The target is FAD synthase from Methanomicrobia, possibly just one domain of it.

Target sequence: MVRVLATGTFELLHPGHLLFLEEAKRLGDELFVIIGRDVNVKKQKRTPIIPEEQRLKMVSALRMVDKAMLGSEKDMYDPLYSIKPDIVAIGYDQDFDEDKLERGLRERGFQSKVIRIKKQNSNAFCKVEEIIRLMSELKLKSGSELESEPGEE

Starting nanobody, numbered sequentially along the chain: QVQLQESGGGLVQAGGSLTLSCAVSGLISDYYDVGWFRQAPGKEREFVAAINTLTGRTYYTDSVKGRFTISRDNAKNTVFLQMNSLKPEDTAVYYCAADRFVSRGFLINEGEYDYWGQGTQVTVSS

Structure prediction before any mutation:
């Protein structure tokens, strides 16, 4: 039985997330997903709008996801002792150093292979930031009746 | 640091009722898999009931359907097994079990759970 681990924030699920997780599932028999904690995402880019437990709920409902959990706030490797993954799948745009990640896994007794999934969806929304930008443009285009001034309130 | 503690076992006459409790602590989130198992004297431990704490869906072994109800409290730290219409063949040590994950399906095999309680005795007299 081949266990595959994928990780991510998974805020505002979109087809790019589904493609990534589907490709990760194809690498093995069970797909485990770790959801990034709010505090850790904040350290890396920005405070998520959708709280971590809601992001967990959304990902846990996906058909290709066999098991999901929240990650550790302190030690990113802690959940891996429960999972013992054979493969760690990372997305094409995730900011991981593959060699450093493999060394960290090996130093902790894991024999996991790190595989970067290079497949991406060129026809659909693939980044939360792009979706937010486009929604802001639609609001400005149609905003005469709903909001005279942005950010009022 | 995950800890499970069962309570509520005891002696009851056939046709009676008991409610078992499983206090769950040390988990990161309010969402996890929980199951109840039982072991009668001289028998293998067997699955009884499971709850998916994310969806609220429940699953029961055939011999307890309609008589037992698994649920979780509003505080999300206690799982209950309400046992009605008890029969002498329900006599067993009852164990709760938990996993740190939420799973798409139900976990009906004892090897699928990492954390176990100590068990509570239920004895149903004729």
């Amino acid at each position: 039985m081949v266990r595959v681990l994928a990780t991510g924030t998974f805020e505002l699920l979109h087809p790019g997330h589904l493609l990534f997780l589907e490709e990760a599932k194809r690498l093995g028999d069970e797909l485990f997903v770790i959801i990034g904690r709010d505090v850790n995402v904040k350290k890396q880019k920005r405070t998520p709008i959708i709280p971590e437990e809601q992001r967990l709920k959304m990902v846990s409902a996906l058909r290709m996801v066999d098991k999901a959990m929240l990650g550790s706030e302190k030690d990113m490797y802690d959940p891996l002792y429960s999972i013992k993954p054979d493969i760690v799948a990372i997305g094409y745009d995730q900011d991981f150093d593959e060699d450093k990640l493999e060394r960290g896994l090996r130093e902790r007794g894991f024999q996991s292979k790190v595989i970067r999934i290079k497949k991406q969806n060129s026809n659909a929304f693939c980044k939360v930031e792009e979706i937010i930008r486009l929604m802001s443009e639609l609001k400005l285009k149609s905003g005469s009746e709903l909001e005279s001034e942005p950010g009022e309130e | 640091q995950v800890q499970l503690q069962e309570s509520g076992g005891g002696l009851v006459q056939a046709g009676g009722s008991l409610t078992l409790s499983c206090a769950v602590s040390g988990l990161i989130s309010d969402y996890y898999d929980v199951g109840w198992f039982r072991q009668a004297p001289g028998k293998e431990r067997e699955f009884v009931a499971a709850i998916n704490t994310l969806t609220g869906r429940t699953y029961y072994t055939d011999s307890v359907k309609g008589r037992f109800t698994i649920s979780r409290d509003n505080a999300k730290n206690t799982v209950f097994l309400q046992m009605n219409s008890l029969k002498p063949e329900d006599t067993a040590v009852y164990y709760c079990a938990a996993d740190r994950f939420v799973s798409r399906g139900f976990l009906i095999n004892e090897g699928e759970y990492d954390y176990w309680g100590q068990g509570t005795q239920v004895t149903v007299s004729s």

Every structure and binding outcome here comes from computation, and nothing has been measured.

The first mutant changes the binder's F to V at position 101, in CDR3, and its predicted affinity is compromised. F101 rests against the target's F32, K67, A68, M69, S82 and I83, a largely hydrophobic patch between strands and a helix. Valine is probably too short to fill it, and the mutant cannot be placed reliably. The starting design remains the current lead.

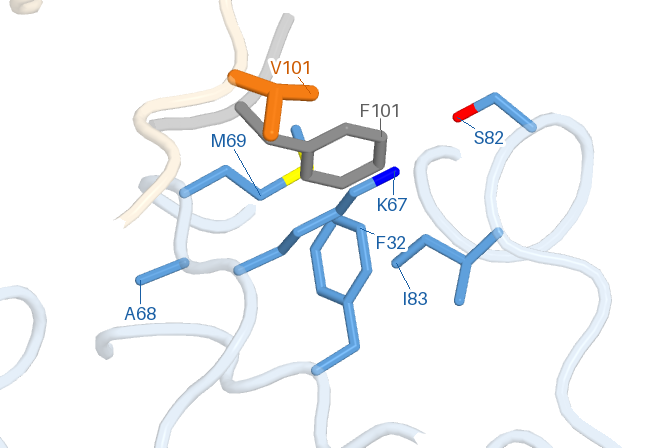
F to V at position 101 beside the target's F32, M69 and I83, with the old side chain gray, the new one orange and target residues blue. Only one of the repeated predictions is pictured each time, with dashes for its possible hydrogen bonds; some don't hold up in repeat predictions, and the text doesn't count them.

Given Y to N at position 31, L to F at 54 and R to E at 100, the next mutant is expected to fall far short of the current lead. The binder's Y31 lies against the target's E53 and L56, L54 meets K57, and R100 forms a salt bridge with D78 and a hydrogen bond with S82. Glutamate could repel D78, but with no dependable pose the mutations share the blame.

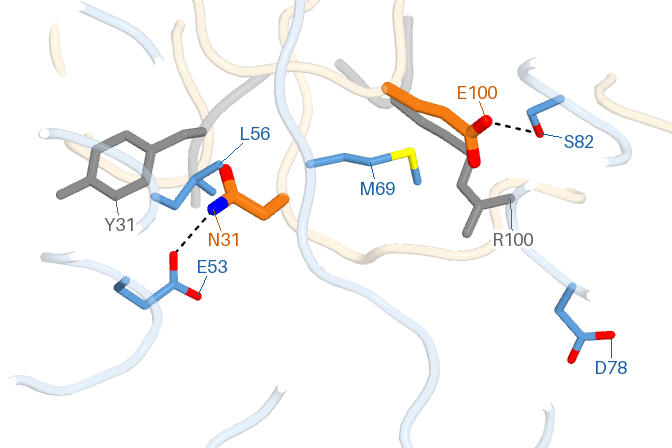
R to E at position 100 and Y to N at 31, with the target's E53, L56, D78 and S82.

Combining I to R at position 28, Y to G at 31 and R to Q at 100 sends predicted affinity down. The binder's I28 only grazes the target around R37 and L70. Glycine gives up the ring that covered E53 and L56, and glutamine lacks the charge to pair with D78. Either loss could matter, though the pose is too uncertain to tell.

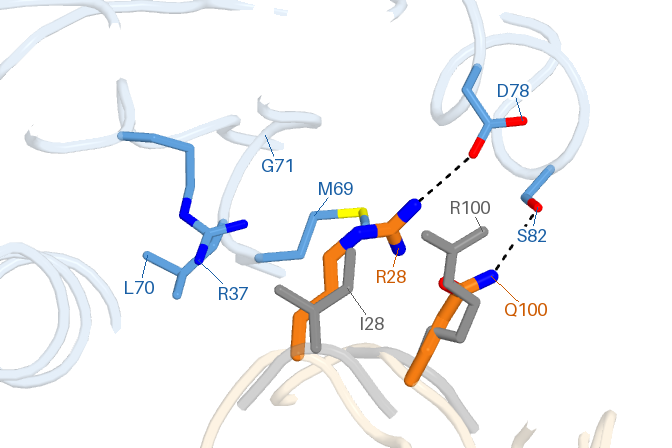
I to R at position 28 and R to Q at 100, with the target's R37, L70, D78 and S82.

With L to F at position 54 and R to T at 100 in place, the binder appears to underperform the current lead in the predictions. Threonine cannot reproduce the salt bridge to the target's D78, while phenylalanine adds bulk beside K57. Again, no clear pose emerges.

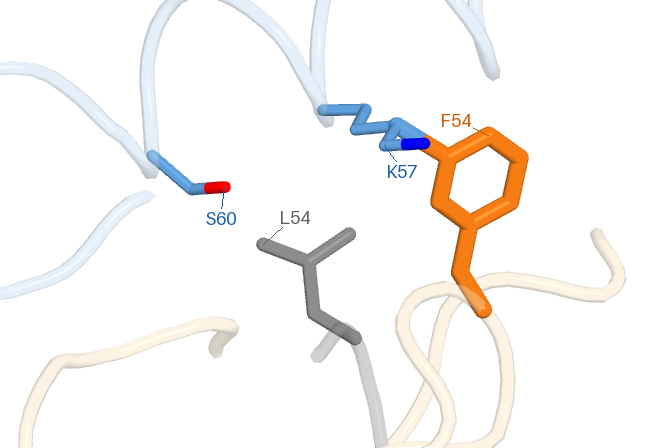
L to F at position 54, near the target's K57 and S60.

For L to F at position 54 alone, predicted affinity is reduced. This CDR2 mutation therefore carries a cost even with R100 intact. Leucine sits against K57 on a target helix, where a rigid ring may fit poorly, although the new pose is too doubtful to confirm that.

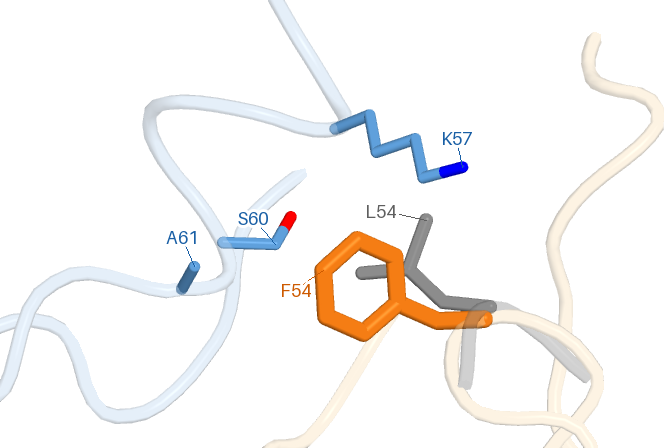
L to F at position 54, with the target's K57, S60 and A61.

Given R to P at position 100, F to Q at 101, V to E at 102 and S to G at 103, the binder is expected to trail the current lead badly. Its V102 normally touches the target's L56 and makes a backbone hydrogen bond with A68. The mutations remove the salt bridge to D78, put polar groups on hydrophobic surface and may reshape CDR3. No convincing complex results.

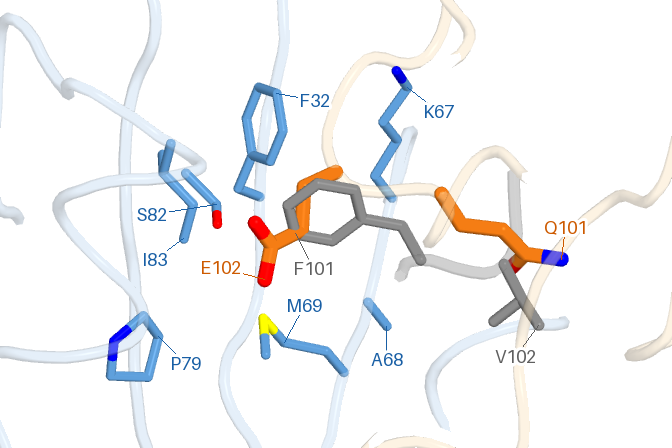
F to Q at position 101 and V to E at 102, overlaid on the earlier pose near the target's F32, A68, M69 and I83.

Bringing together I to Y at position 28, F to L at 101 and L to E at 107 moves predicted affinity up. The binder's Y28 reaches the target's M69, S72 and D78, and L101 keeps all of phenylalanine's partners. Where L107 only brushed the target's K67, E107 forms a salt bridge. The binder's R100 and R104 also gain hydrogen bonds to the target backbone, while V102 loses its packing against A68. No one mutation can claim the gain, and all three enter the current lead.

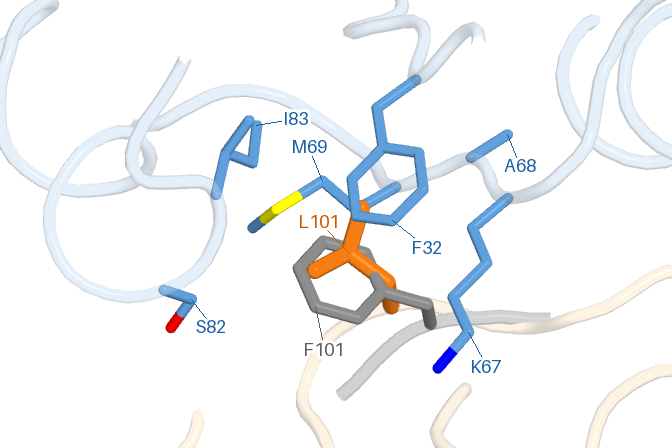
F to L at position 101, among the target's F32, K67, A68, M69, S82 and I83.

With Y to L at position 28 and Y to E at 115, the binder is modelled to bind far more weakly than the current lead, with no settled pose. Leucine may not span the target's M69, S72 and D78 as tyrosine does. The binder's Y115 makes only glancing contact with S82, so any cost there might come from the added charge or from lost support for CDR3.

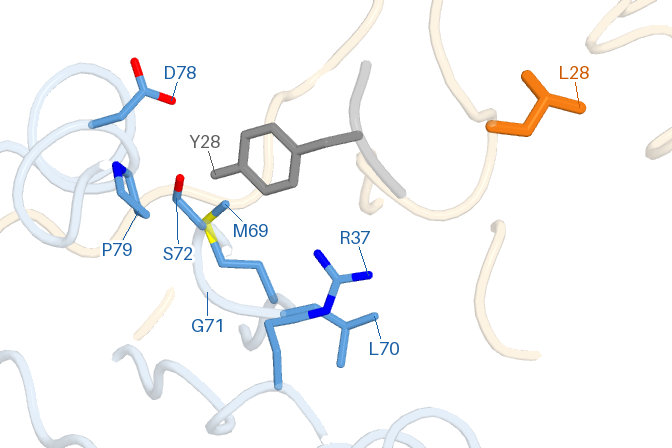
Y to L at position 28, overlaid on the earlier pose near the target's M69, S72 and D78.

For Y to L at position 31, L to N at 54 and S to T at 103, predicted affinity is severely compromised. In the current lead, Y31 hydrogen bonds to the target's E53, L54 leans on L56 and K57, and S103 lies against K67. Leucine has no hydroxyl to offer E53, which is one plausible cause, but the mutant has no reliable pose to check.

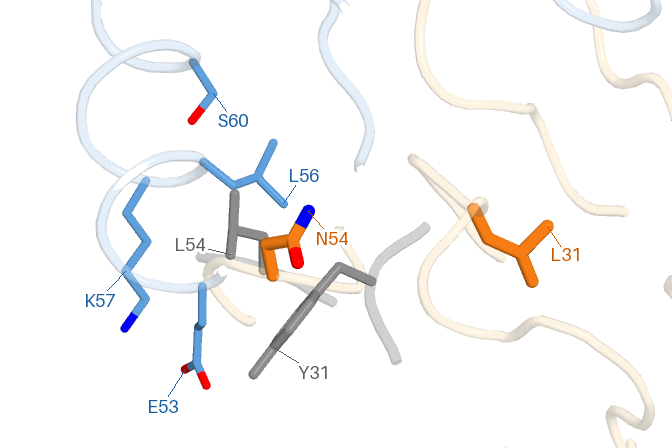
L to N at position 54 and Y to L at 31, overlaid on the earlier pose with the target's E53, L56 and K57.

Given Y to T at position 28 and L to F at 54, the binder is expected to fall well below the current lead. Threonine has little of tyrosine's reach toward the target's M69 and D78, and phenylalanine at 54 has already scored as a liability alone. The pose is again unresolved.

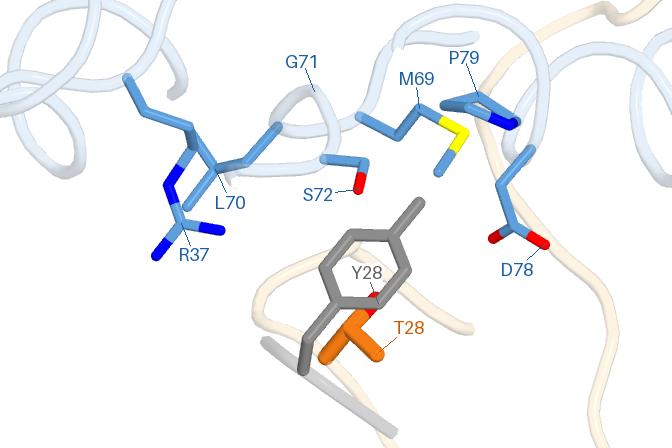
Y to T at position 28, overlaid on the earlier pose near the target's M69, S72 and D78.

Changing D to A at position 114 raises predicted affinity, and this mutant becomes the current lead. The aspartate only skims the target's Y81, S82 and K84, and alanine makes no lasting contact. Over in CDR1, S29 and the backbone of D30 gain hydrogen bonds to the target's E53, though this brings like charges close. Meanwhile, Y28 leaves M69 and S72, and L54 leaves L56. The benefit seems indirect, perhaps a small shift in how the loops sit.

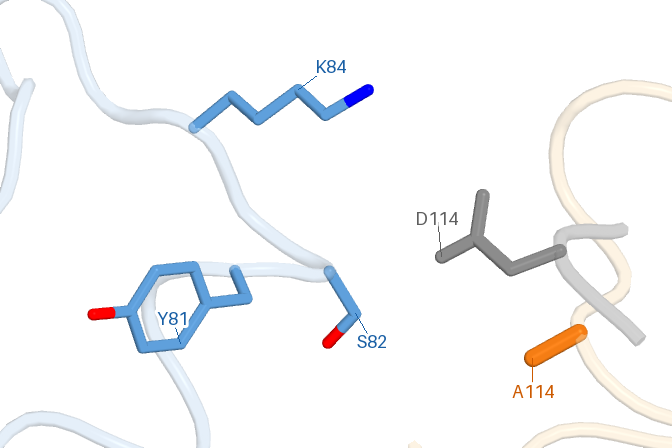
D to A at position 114, with the target's Y81, S82 and K84.

With Y to I at position 28 and N to R at 109, the binder is predicted to underperform the current lead by a wide margin. Its Y28 now rests on the target's R37, while N109 has no regular partner. Losing the ring's contact could hurt, but with no trustworthy pose, the contacts do not explain so large a drop.

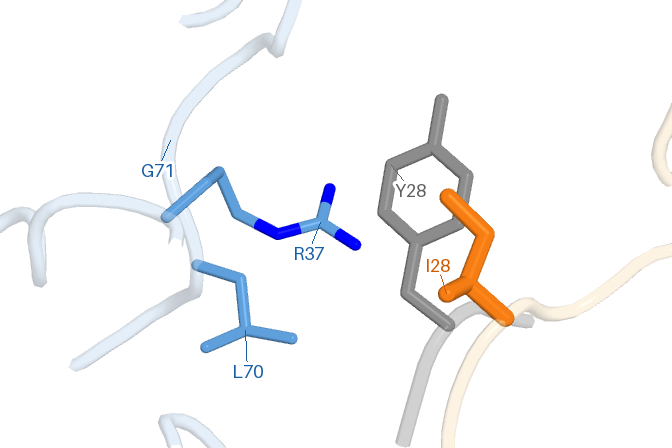
Y to I at position 28, near the target's R37, L70 and G71.

For I to M at position 108 with N to R at 109, predicted affinity is improved. Position 108 stays clear of the target, but R109 reaches a salt bridge with E30 on a target strand. That pairing may outweigh its closeness to the target's positive R3 and K67, and the loss of a hydrogen bond from the binder's R104 to the L62 backbone. Both mutations join the current lead.

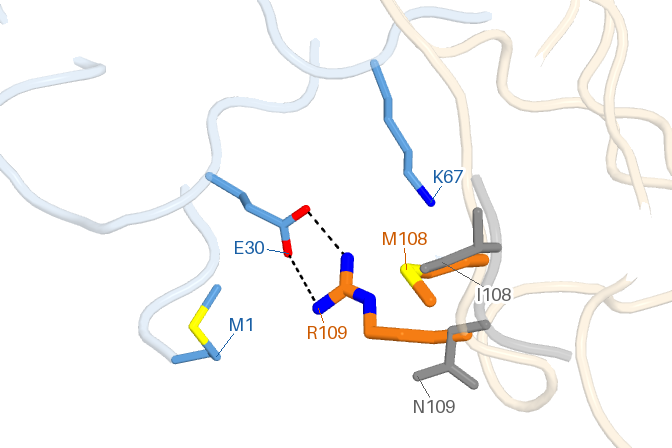
N to R at position 109 and I to M at 108, with the target's E30 and K67.

Given L to R at position 101, the binder is expected to bind much less well than the current lead. Arginine still lies along the target's F32, K67 and M69, but loses A68 and I83 and brings its charge near R3 and K67. A hydrophobic patch with a positive rim is probably a poor home for it.

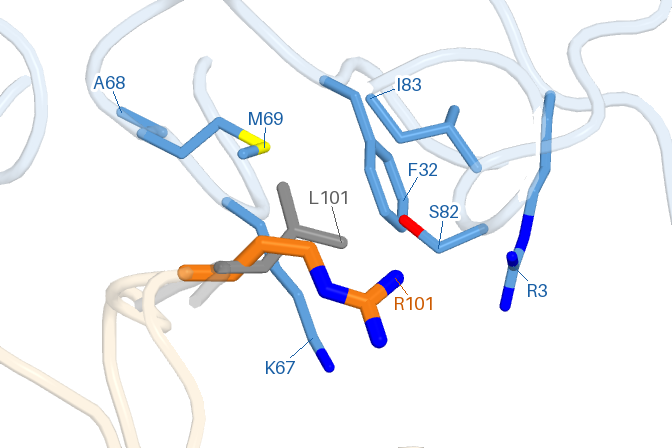
L to R at position 101, with the target's R3, F32, K67, M69 and I83.

The combination of Y to I at position 28, V to T at 34, L to A at 54 and T to N at 55 lifts predicted affinity, and all four are kept in the current lead. Position 28 only grazes the target before and after, 34 and 55 have no stable contacts, and A54 eases away from K57 and S60. Elsewhere, the binder's S29, Y31 and V102 gain packing against L70, E53 and L56 respectively, and R109 no longer crowds R3. Less bulk may let the loops settle, but the credit cannot be divided. Tyrosine at 28 is evidently dispensable here.

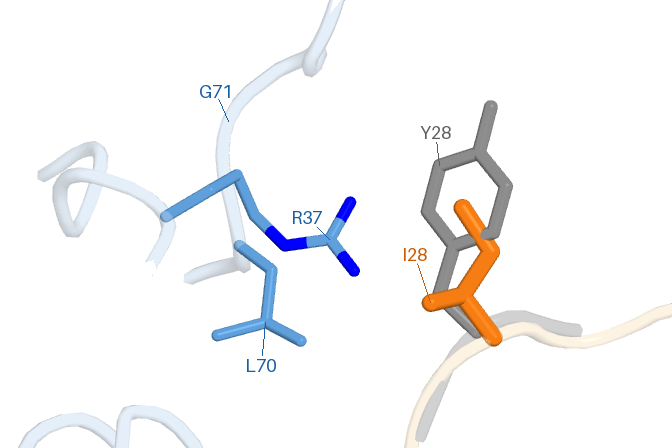
Y to I at position 28, with the target's R37, L70 and G71.

With R to D at position 109, the binder looks far weaker than the current lead in the predictions. The salt bridge to the target's E30 disappears, and aspartate finds no replacement partner, even with K67 in the neighborhood. It is both shorter than arginine and of the same charge as E30.

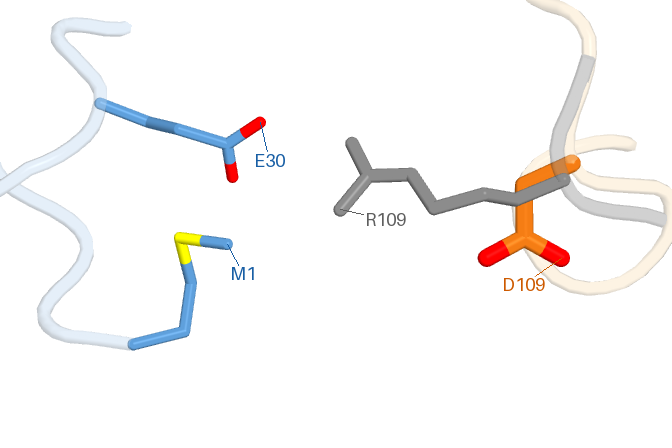
R to D at position 109, with the target's M1 and E30.

For R to N at position 109, predicted affinity is sharply reduced. The restored asparagine holds no consistent target contact, and the binder's S29 also loses L70. Since a neutral residue fares badly too, the missing E30 salt bridge is a likelier explanation than repulsion alone.

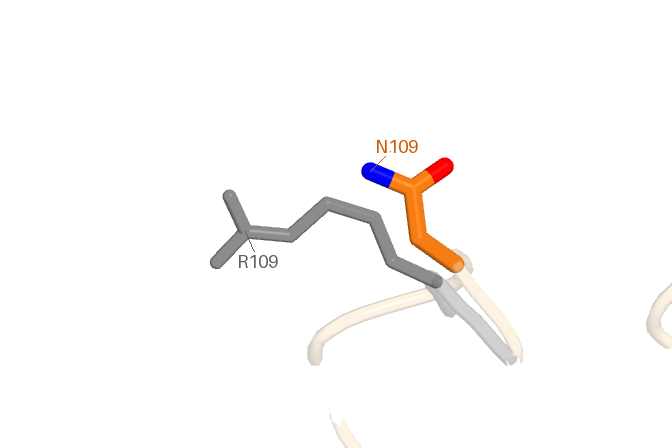
R to N at position 109, with the earlier binder overlaid on the new pose and no target residue near enough to draw.

The best design overall is the mutant that introduced T34, A54 and N55 and restored I28. It also carries L101, E107, M108, R109 and A114, has a confidently modelled interface, and is predicted to bind far better than the starting nanobody.

Final sequence: QVQLQESGGGLVQAGGSLTLSCAVSGLISDYYDTGWFRQAPGKEREFVAAINTANGRTYYTDSVKGRFTISRDNAKNTVFLQMNSLKPEDTAVYYCAADRLVSRGFEMREGEYAYWGQGTQVTVSS

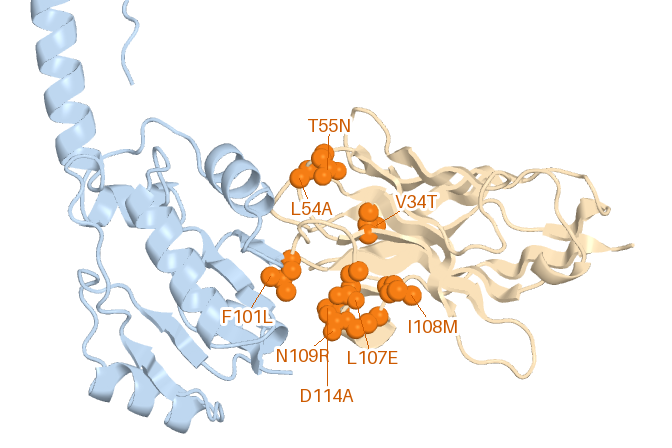
The final complex, with the target pale blue, the binder pale orange and side chains that differ from the start as orange spheres.

Against this target, the predictions favor a CDR3 with a hydrophobic center and well-placed charges around it. Binder position 101 suits leucine or phenylalanine against the target's F32, M69 and I83, while short valine and charged arginine fare poorly. Beside it, V102 touches L56 and hydrogen bonds to the A68 backbone, and R104 engages the target loop from R63 to D66. The binder's acidic D33, E107 and E112 pair with K67, and E112 also pairs with R3. Position 109 wants arginine to reach E30, rather than aspartate or asparagine.

In CDR1, the predictions favor keeping S29, D30 and Y31 against the target helix bearing E53. Every mutant replacing Y31 or R100 loses ground, though always alongside other mutations, and R100 ends up against M69 rather than paired with D78. Alanine is preferred to aspartate at 114, and position 54 tolerates alanine, while phenylalanine there is best avoided.